# Mutating a minibinder against a bacterial ferredoxin subunit

The target is the ferredoxin subunit of a bacterial non-heme iron oxygenase.

Target sequence: MAEFITIANQDELKPGECKVVEADGMTIALYNVEGTFYATDNTCLHQDGPLGDGDLDGKIITCPWHFWQFDVTTGENIVDPNTKVKCFQVQVARQEIQLKI

Starting binder sequence: MSAEERREKRERIRRLQVIGDPLLAEDKEVRRQIREAEARGKGSEEERRLKAEEWRLAVAMYDLAEILIEIMDELANN

All structures and binding outcomes described here are predicted by computation, and none has been measured in the laboratory.

## Gln17→Ile/Ala65→Asn

The binder mutations Gln17→Ile/Ala65→Asn make the modelled interaction much weaker. In the parent sequence, here the starting design, Gln17 hydrogen-bonds to the backbone of target Trp65 and rests against Phe67, while binder Ala65 lies against target His66 and Trp68. The variant has no reliable predicted placement. Isoleucine cannot form that hydrogen bond, and asparagine may crowd the alanine's site.

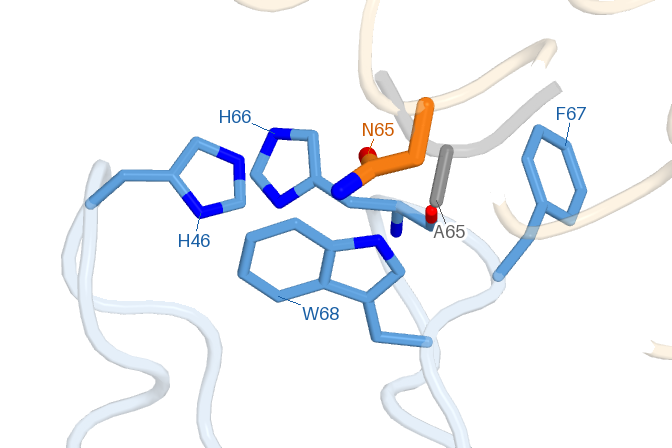
Ala65→Asn is shown with the old side chain in gray, the new one in orange, and target His46, His66, Phe67 and Trp68 in blue. In every panel, a dashed line is a polar contact in that particular model; the text follows the consensus of the predictions, so the two can differ.

## Gln17→Leu/Asp21→Pro

With Gln17→Leu/Asp21→Pro, the modelled interaction weakens sharply, and no convincing complex emerges. Binder Asp21 only grazes target Phe67, but a proline here may distort the first helix. Leucine, meanwhile, lacks the amide with which Gln17 bonds to the target backbone.

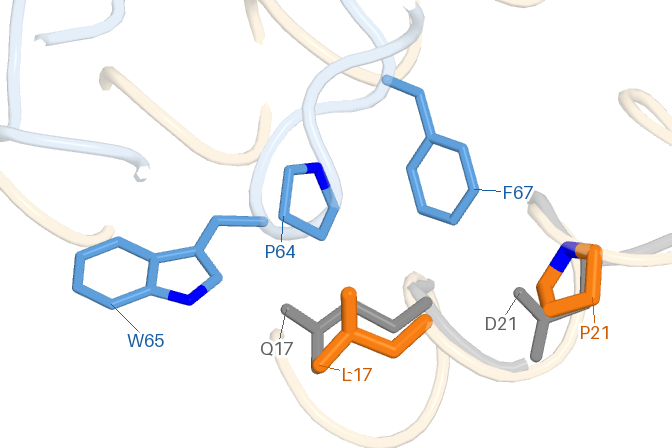
Gln17→Leu/Asp21→Pro is overlaid on the parent's pose beside target Pro64, Trp65 and Phe67.

## Ala65→Leu/Asp73→Gly

Ala65→Leu/Asp73→Gly, both in the second helix, gives a far weaker modelled interaction and an uncertain binding position. Leucine may be too large for the space alanine occupies against target His66 and Trp68. Glycine removes the side chain that hydrogen-bonds to target Gln47 and could also loosen the helix.

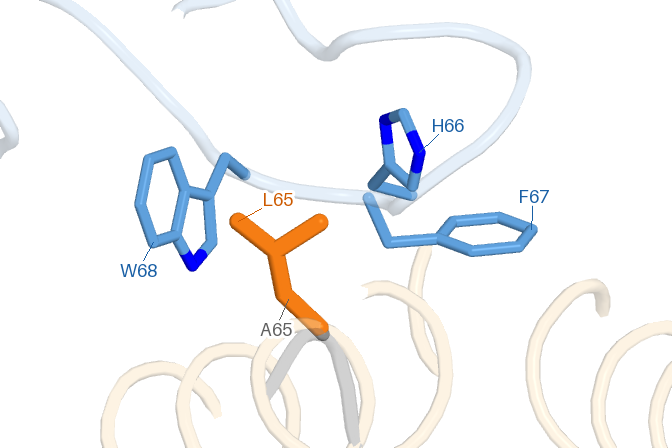
Ala65→Leu is superimposed on the parent's pose near target His66, Phe67 and Trp68.

## Arg31→Gly/Asp73→Glu

In the Arg31→Gly/Asp73→Glu variant, the modelled interaction gets much weaker. Binder Arg31 normally forms a salt bridge with target Asp57 and leans on Ile60, neither of which glycine can reproduce. Glutamate keeps the charge of Asp73 but lengthens its reach. Without a dependable model of the complex, the new contacts are unknown.

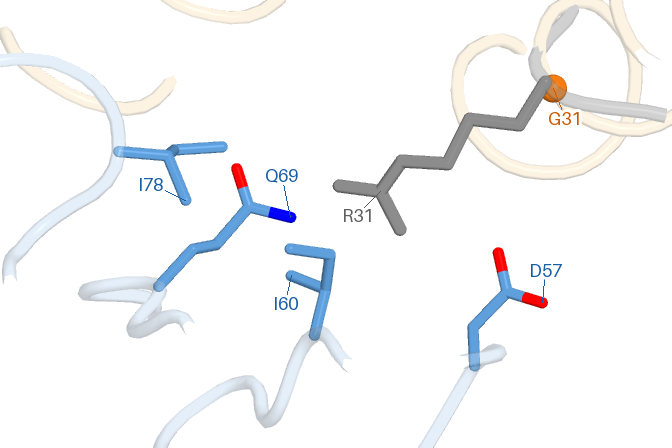
Arg31→Gly is laid over the parent's pose with target Asp57, Ile60 and Gln69.

## Gln17→Met/Arg31→Ala

Gln17→Met/Arg31→Ala greatly weakens the modelled interaction and leaves the binder's placement unresolved. Both mutations put nonpolar side chains where the parent sequence makes polar contacts, to the backbone of target Trp65 and to target Asp57. These contacts plausibly help hold the first helix in register.

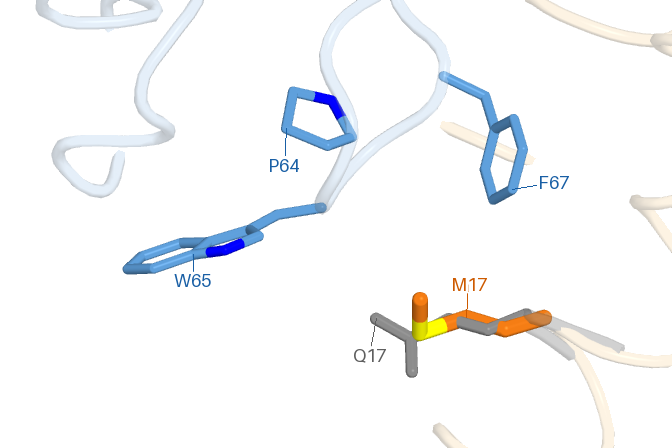
Gln17→Met appears in the parent's pose next to target Pro64, Trp65 and Phe67.

## Leu24→Phe/Glu66→Asp

After Leu24→Phe/Glu66→Asp, the modelled interaction is far weaker. Binder Phe24 keeps leucine's contacts with target Asp55 and Thr62 and also reaches Phe67. Binder Asp66 brushes target Trp68, whereas the glutamate has no consistent partner. Elsewhere, binder Gln17 loses its packing against target Phe67, and binder Lys28 against target Asp57, so the larger ring may gain its contact at its neighbors' expense.

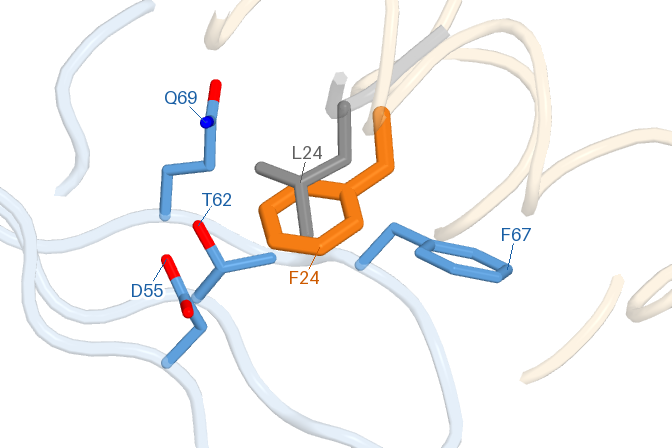
Leu24→Phe is shown among target Asp55, Thr62, Phe67 and Gln69.

## Arg31→Trp/Trp55→Val

Combining Arg31→Trp/Trp55→Val weakens the modelled interaction severely, with no trustworthy bound arrangement. Tryptophan offers bulk at position 31 but no charge to pair with target Asp57. On the second helix, valine may be too short to reach target Val79 as binder Trp55 does.

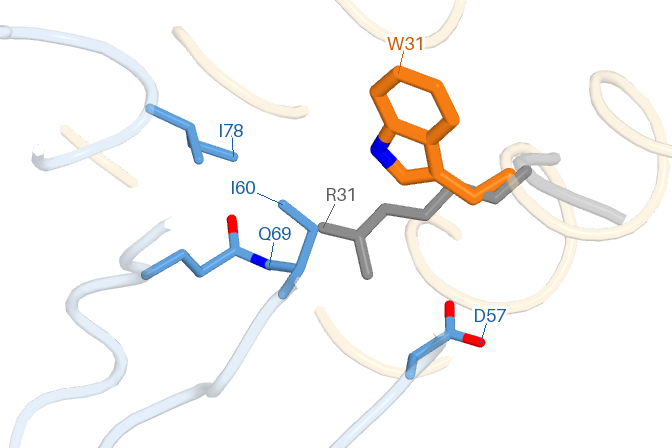
Arg31→Trp is overlaid on the parent's pose near target Asp57, Ile60, Gln69 and Ile78.

## Leu24→Asn/Tyr62→Leu

Leu24→Asn/Tyr62→Leu yields a much weaker modelled interaction. In the parent sequence, Tyr62 spreads across target Trp68, Asn77, Val79 and Asp80 and hydrogen-bonds to Asp80. Leucine has neither its ring nor its hydroxyl, and asparagine offers less nonpolar surface to target Asp55 and Thr62. Either loss could explain why the variant cannot be placed reliably.

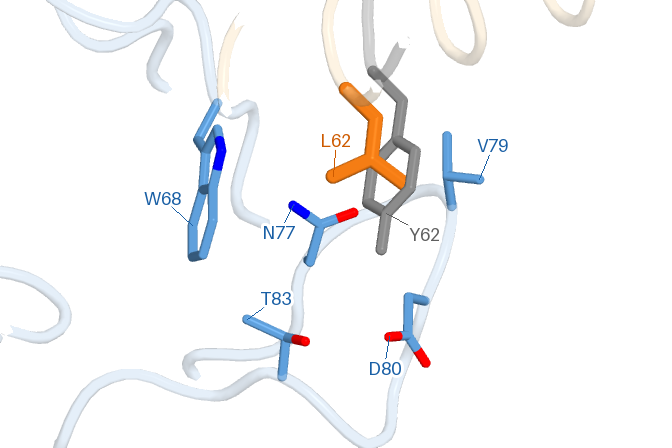
Tyr62→Leu is drawn with target Trp68, Asn77, Val79 and Asp80.

## Arg31→Ser/Arg35→Ala

With Arg31→Ser/Arg35→Ala, the modelled interaction becomes far weaker and the binding geometry uncertain. The binder loses positive charges beside target Asp57, which Arg31 engages in a salt bridge and Arg35 only skims. Charge pairing at this site probably matters, although the arginines are not tested separately.

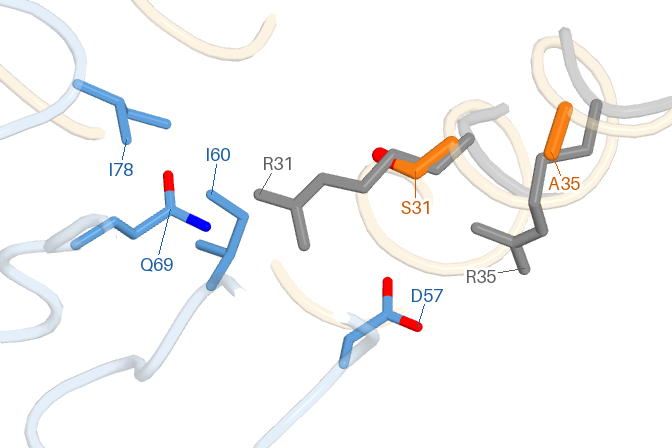
Arg31→Ser/Arg35→Ala is superimposed on the parent's pose beside target Asp57, Ile60 and Gln69.

## Gln17→Arg/Tyr62→Met

Gln17→Arg/Tyr62→Met makes the modelled interaction weaker. Arginine preserves glutamine's hydrogen bond to the backbone of target Trp65 and its contact with Phe67, which binder Leu64 now also meets. Methionine still touches target Val79 and Asp80 but gives up Trp68, Asn77 and the hydrogen bond to Asp80. The missing tyrosine therefore looks the likelier cause.

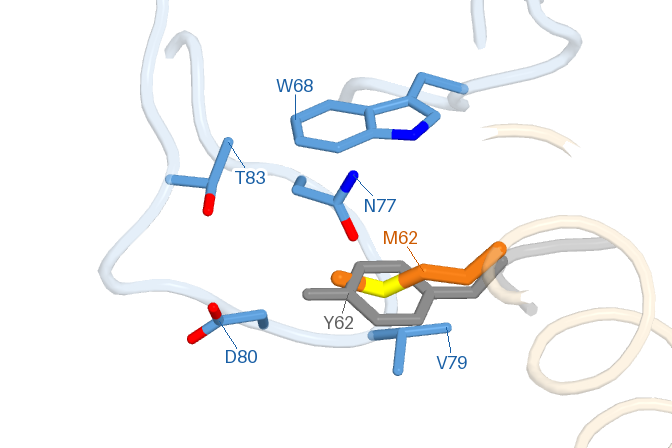
Tyr62→Met is shown near target Trp68, Asn77, Val79 and Asp80.

## Arg35→His/Ala65→Ser

For Arg35→His/Ala65→Ser, the modelled interaction gets weaker. Histidine loses arginine's marginal contact with target Asp57. Serine stays against target Trp68 and hydrogen-bonds to the backbone of His66, Phe67 and Trp68, while binder Arg31 gains a hydrogen bond to target Gln69. The contacts alone do not explain the decline; perhaps burying a hydroxyl costs more than its bonds repay.

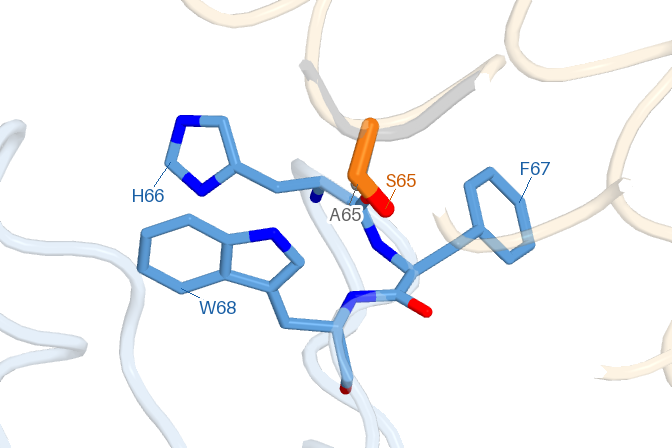
Ala65→Ser appears beside target His66, Phe67 and Trp68.

## Asp21→Arg/Leu68→Ile

With Asp21→Arg/Leu68→Ile, the modelled interaction gets stronger, and this variant becomes the parent sequence. Binder Arg21 lies against target Phe67, which aspartate scarcely reaches. Binder Ile68 retains leucine's contacts with target His66 and Phe67, and binder Arg31 adds a hydrogen bond to target Gln69. A long, cationic side chain may suit an aromatic ring on an acidic target better than a carboxylate does, though isoleucine's shape could also contribute.

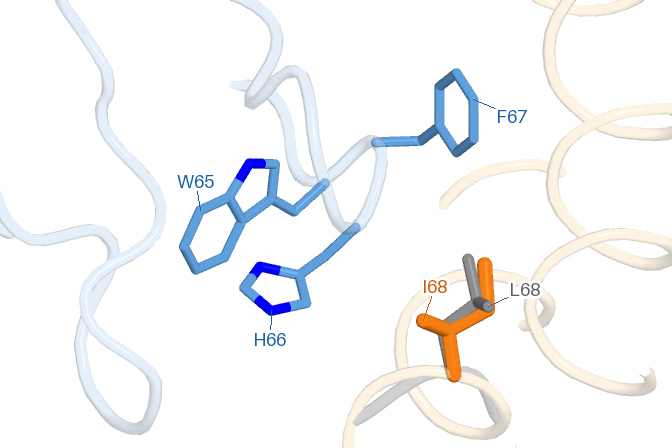
Leu68→Ile is shown with target Trp65, His66 and Phe67.

## Tyr62→Leu/Glu66→Val

Tyr62→Leu/Glu66→Val leaves the modelled interaction much weaker than that of the new parent sequence. Leucine keeps contact with target Trp68 and Val79 but loses Asn77 and Asp80, including the hydrogen bond. Binder position 66 only grazes target Trp68 with either side chain, and binder Arg31 loses its bond to target Gln69. The pattern again suggests a need for tyrosine's ring and hydroxyl.

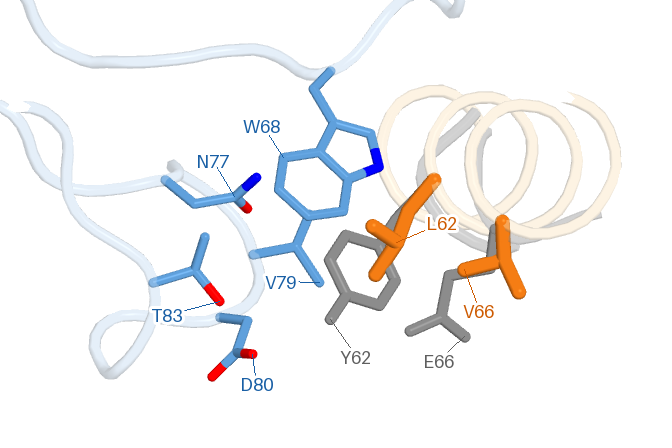
Tyr62→Leu/Glu66→Val is drawn near target Trp68, Asn77, Val79 and Asp80.

## Arg31→Met/Asp73→Glu

Arg31→Met/Asp73→Glu weakens the modelled interaction greatly. Neither new side chain finds a lasting partner, so arginine's links to target Asp57, Ile60 and Gln69 disappear, as does aspartate's to Gln47. The binder shifts: its Gln17 loses the bond to target Trp65, and its Leu24 and Lys28 slip off target Asp55 and Asp57, respectively. Length without charge appears insufficient at position 31.

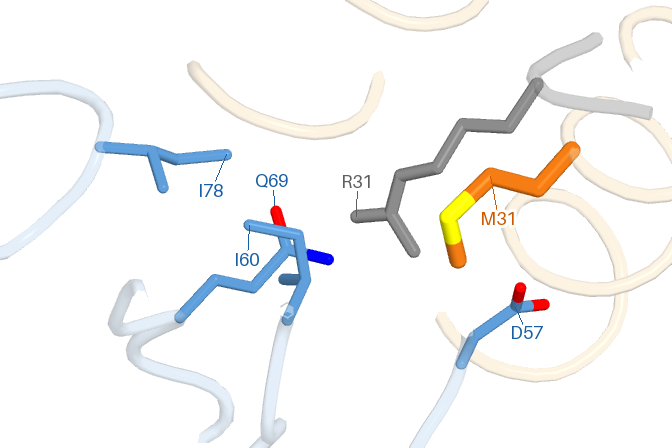
Arg31→Met is shown beside target Asp57, Ile60, Gln69 and Ile78.

## Arg35→Phe/Met61→Phe

The Arg35→Phe/Met61→Phe variant has a far weaker modelled interaction. In the current parent sequence, Arg35 forms a salt bridge with target Asp57, whereas Phe35 makes no persistent contact. Binder Phe61 meets target Phe67 and Gln69 as methionine does, but binder Arg31 loses its bond to Gln69 and binder Met72 its contact with target Gln47. Lost charge and added bulk may both be responsible.

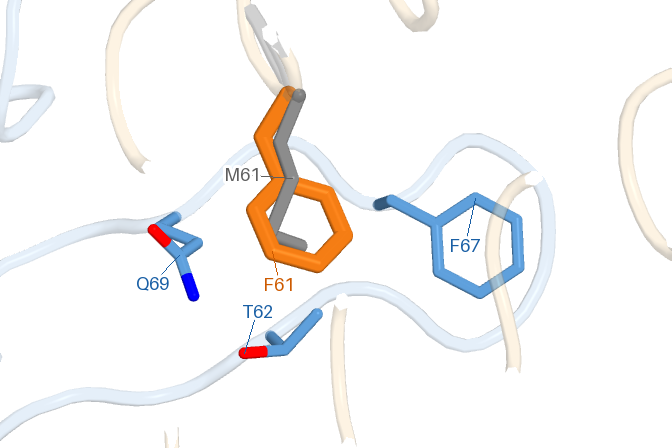
Met61→Phe appears with target Thr62, Phe67 and Gln69.

## Asp27→Trp/Met61→Leu

Asp27→Trp/Met61→Leu strengthens the modelled interaction, and both mutations pass into the parent sequence. Binder Trp27 trades aspartate's hydrogen bond to target Gln69 for packing across Asp57, Ile60 and Gln69. Binder Leu61 keeps target Phe67 but releases Gln69, and binder Leu64 joins it on Phe67.

Nearby, binder Arg31 leaves target Ile60 and Gln69 to settle against Asp57 and bond to its backbone, while binder Lys28 loses contact with Asp57. The indole plausibly covers the target's strands better while removing a negative charge near an acidic patch. Leucine may make room for it, but the two effects cannot be separated.

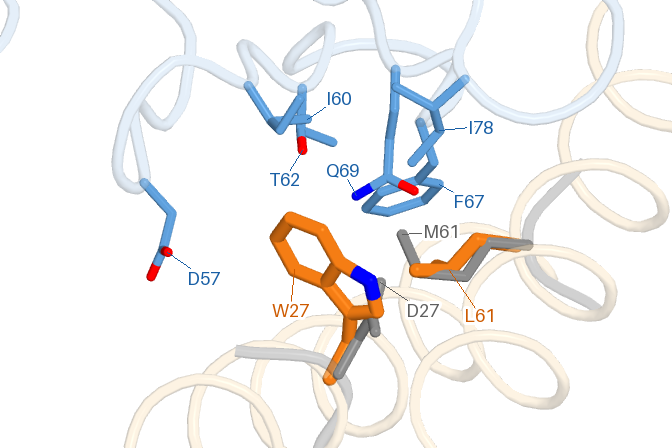
Asp27→Trp/Met61→Leu is shown among target Asp57, Ile60, Phe67 and Gln69.

## Lys28→Met/Asp73→Glu

Under Lys28→Met/Asp73→Glu, the modelled interaction is essentially unchanged, and the parent sequence is retained. Methionine touches target Asp57 and forfeits lysine's packing and salt bridge with Asp55, but binder Arg21 now pairs with that aspartate. Binder Glu73 rests against and hydrogen-bonds to target His46 in place of Gln47. The replacement contacts seem to offset the losses, which also suggests that removing Arg31 does most of the harm in the earlier Asp73→Glu variants.

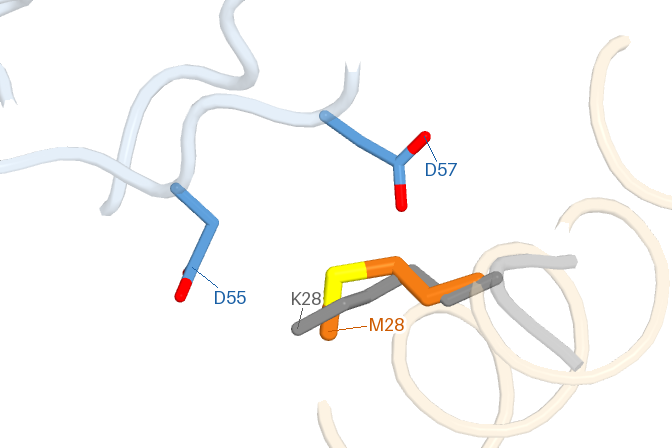
Lys28→Met is drawn beside target Asp55 and Asp57.

## Leu61→Phe/Leu64→Phe

Leu61→Phe/Leu64→Phe makes the modelled interaction much weaker, and no credible bound position is found. Both binder leucines sit against target Phe67 in the parent sequence. Two rigid rings probably overfill that space, consistent with the earlier variant bearing Phe61.

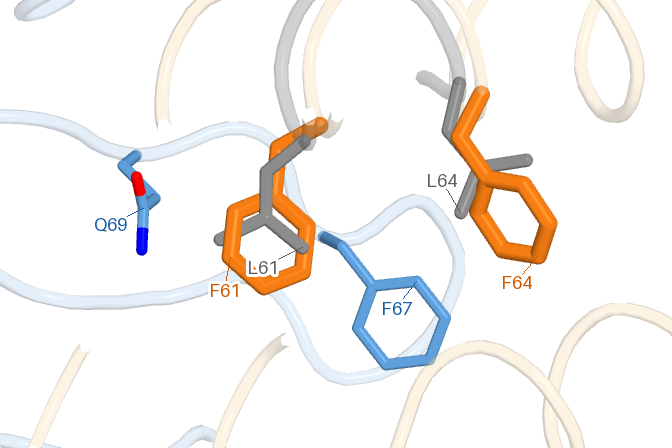
Leu61→Phe/Leu64→Phe is shown with target Phe67 and Gln69.

## The resulting design

The best design carries Asp21→Arg/Asp27→Trp/Met61→Leu/Leu68→Ile. Its modelled interaction is much stronger than that of the starting sequence, and its interface is predicted with confidence.

Final binder sequence: MSAEERREKRERIRRLQVIGRPLLAEWKEVRRQIREAEARGKGSEEERRLKAEEWRLAVALYDLAEIIIEIMDELANN

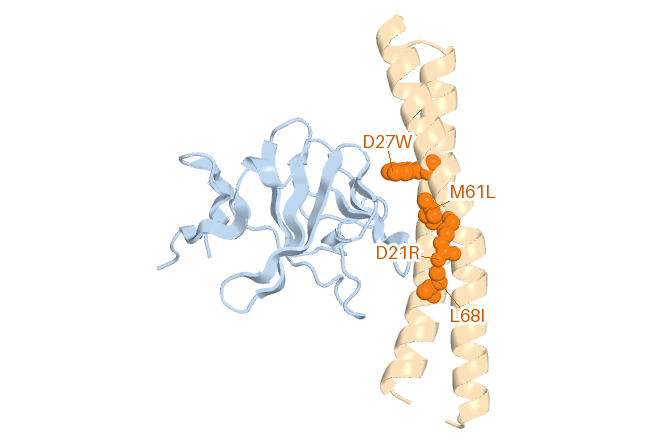
The whole final complex shows the target in pale blue and the binder in pale orange, with side chains that differ from the start as orange spheres.

## What this target wants from a binder

Because every variant changes two residues, preferences at single positions are inferences. Along the binder's first helix, the predictions favor positive charge facing the target's acidic strand residues, above all Arg31, supported by Arg35, at target Asp57. Binder Lys28 pairs with target Asp55 but seems replaceable when binder Arg21 takes over. They also favor a hydrogen-bond donor at position 17 for the backbone of target Trp65, arginine at 21 against target Phe67, leucine at 24, and a broad aromatic at 27 over target Ile60 and Gln69.

Along the second helix, the predictions favor aliphatic side chains at 61, 64 and 68 around target Phe67, a small alanine at 65 against target Trp68, and tyrosine at 62 to span that tryptophan and the loop bearing target Asp80. Binder Trp55, Ile69 and Met72 supply further packing, while binder Glu66 and Asp73 hydrogen-bond to target Trp68 and Gln47, respectively.

The predictions disfavor uncharged replacements for the binder's Arg31 or Arg35, nonpolar residues at 17, loss of Tyr62, enlargement of Ala65, phenylalanine at 24, 61 or 64, and proline or glycine within the helices. Added contacts are not enough in themselves: the favored designs extend their packing while keeping the charge pairing and the tyrosine in place.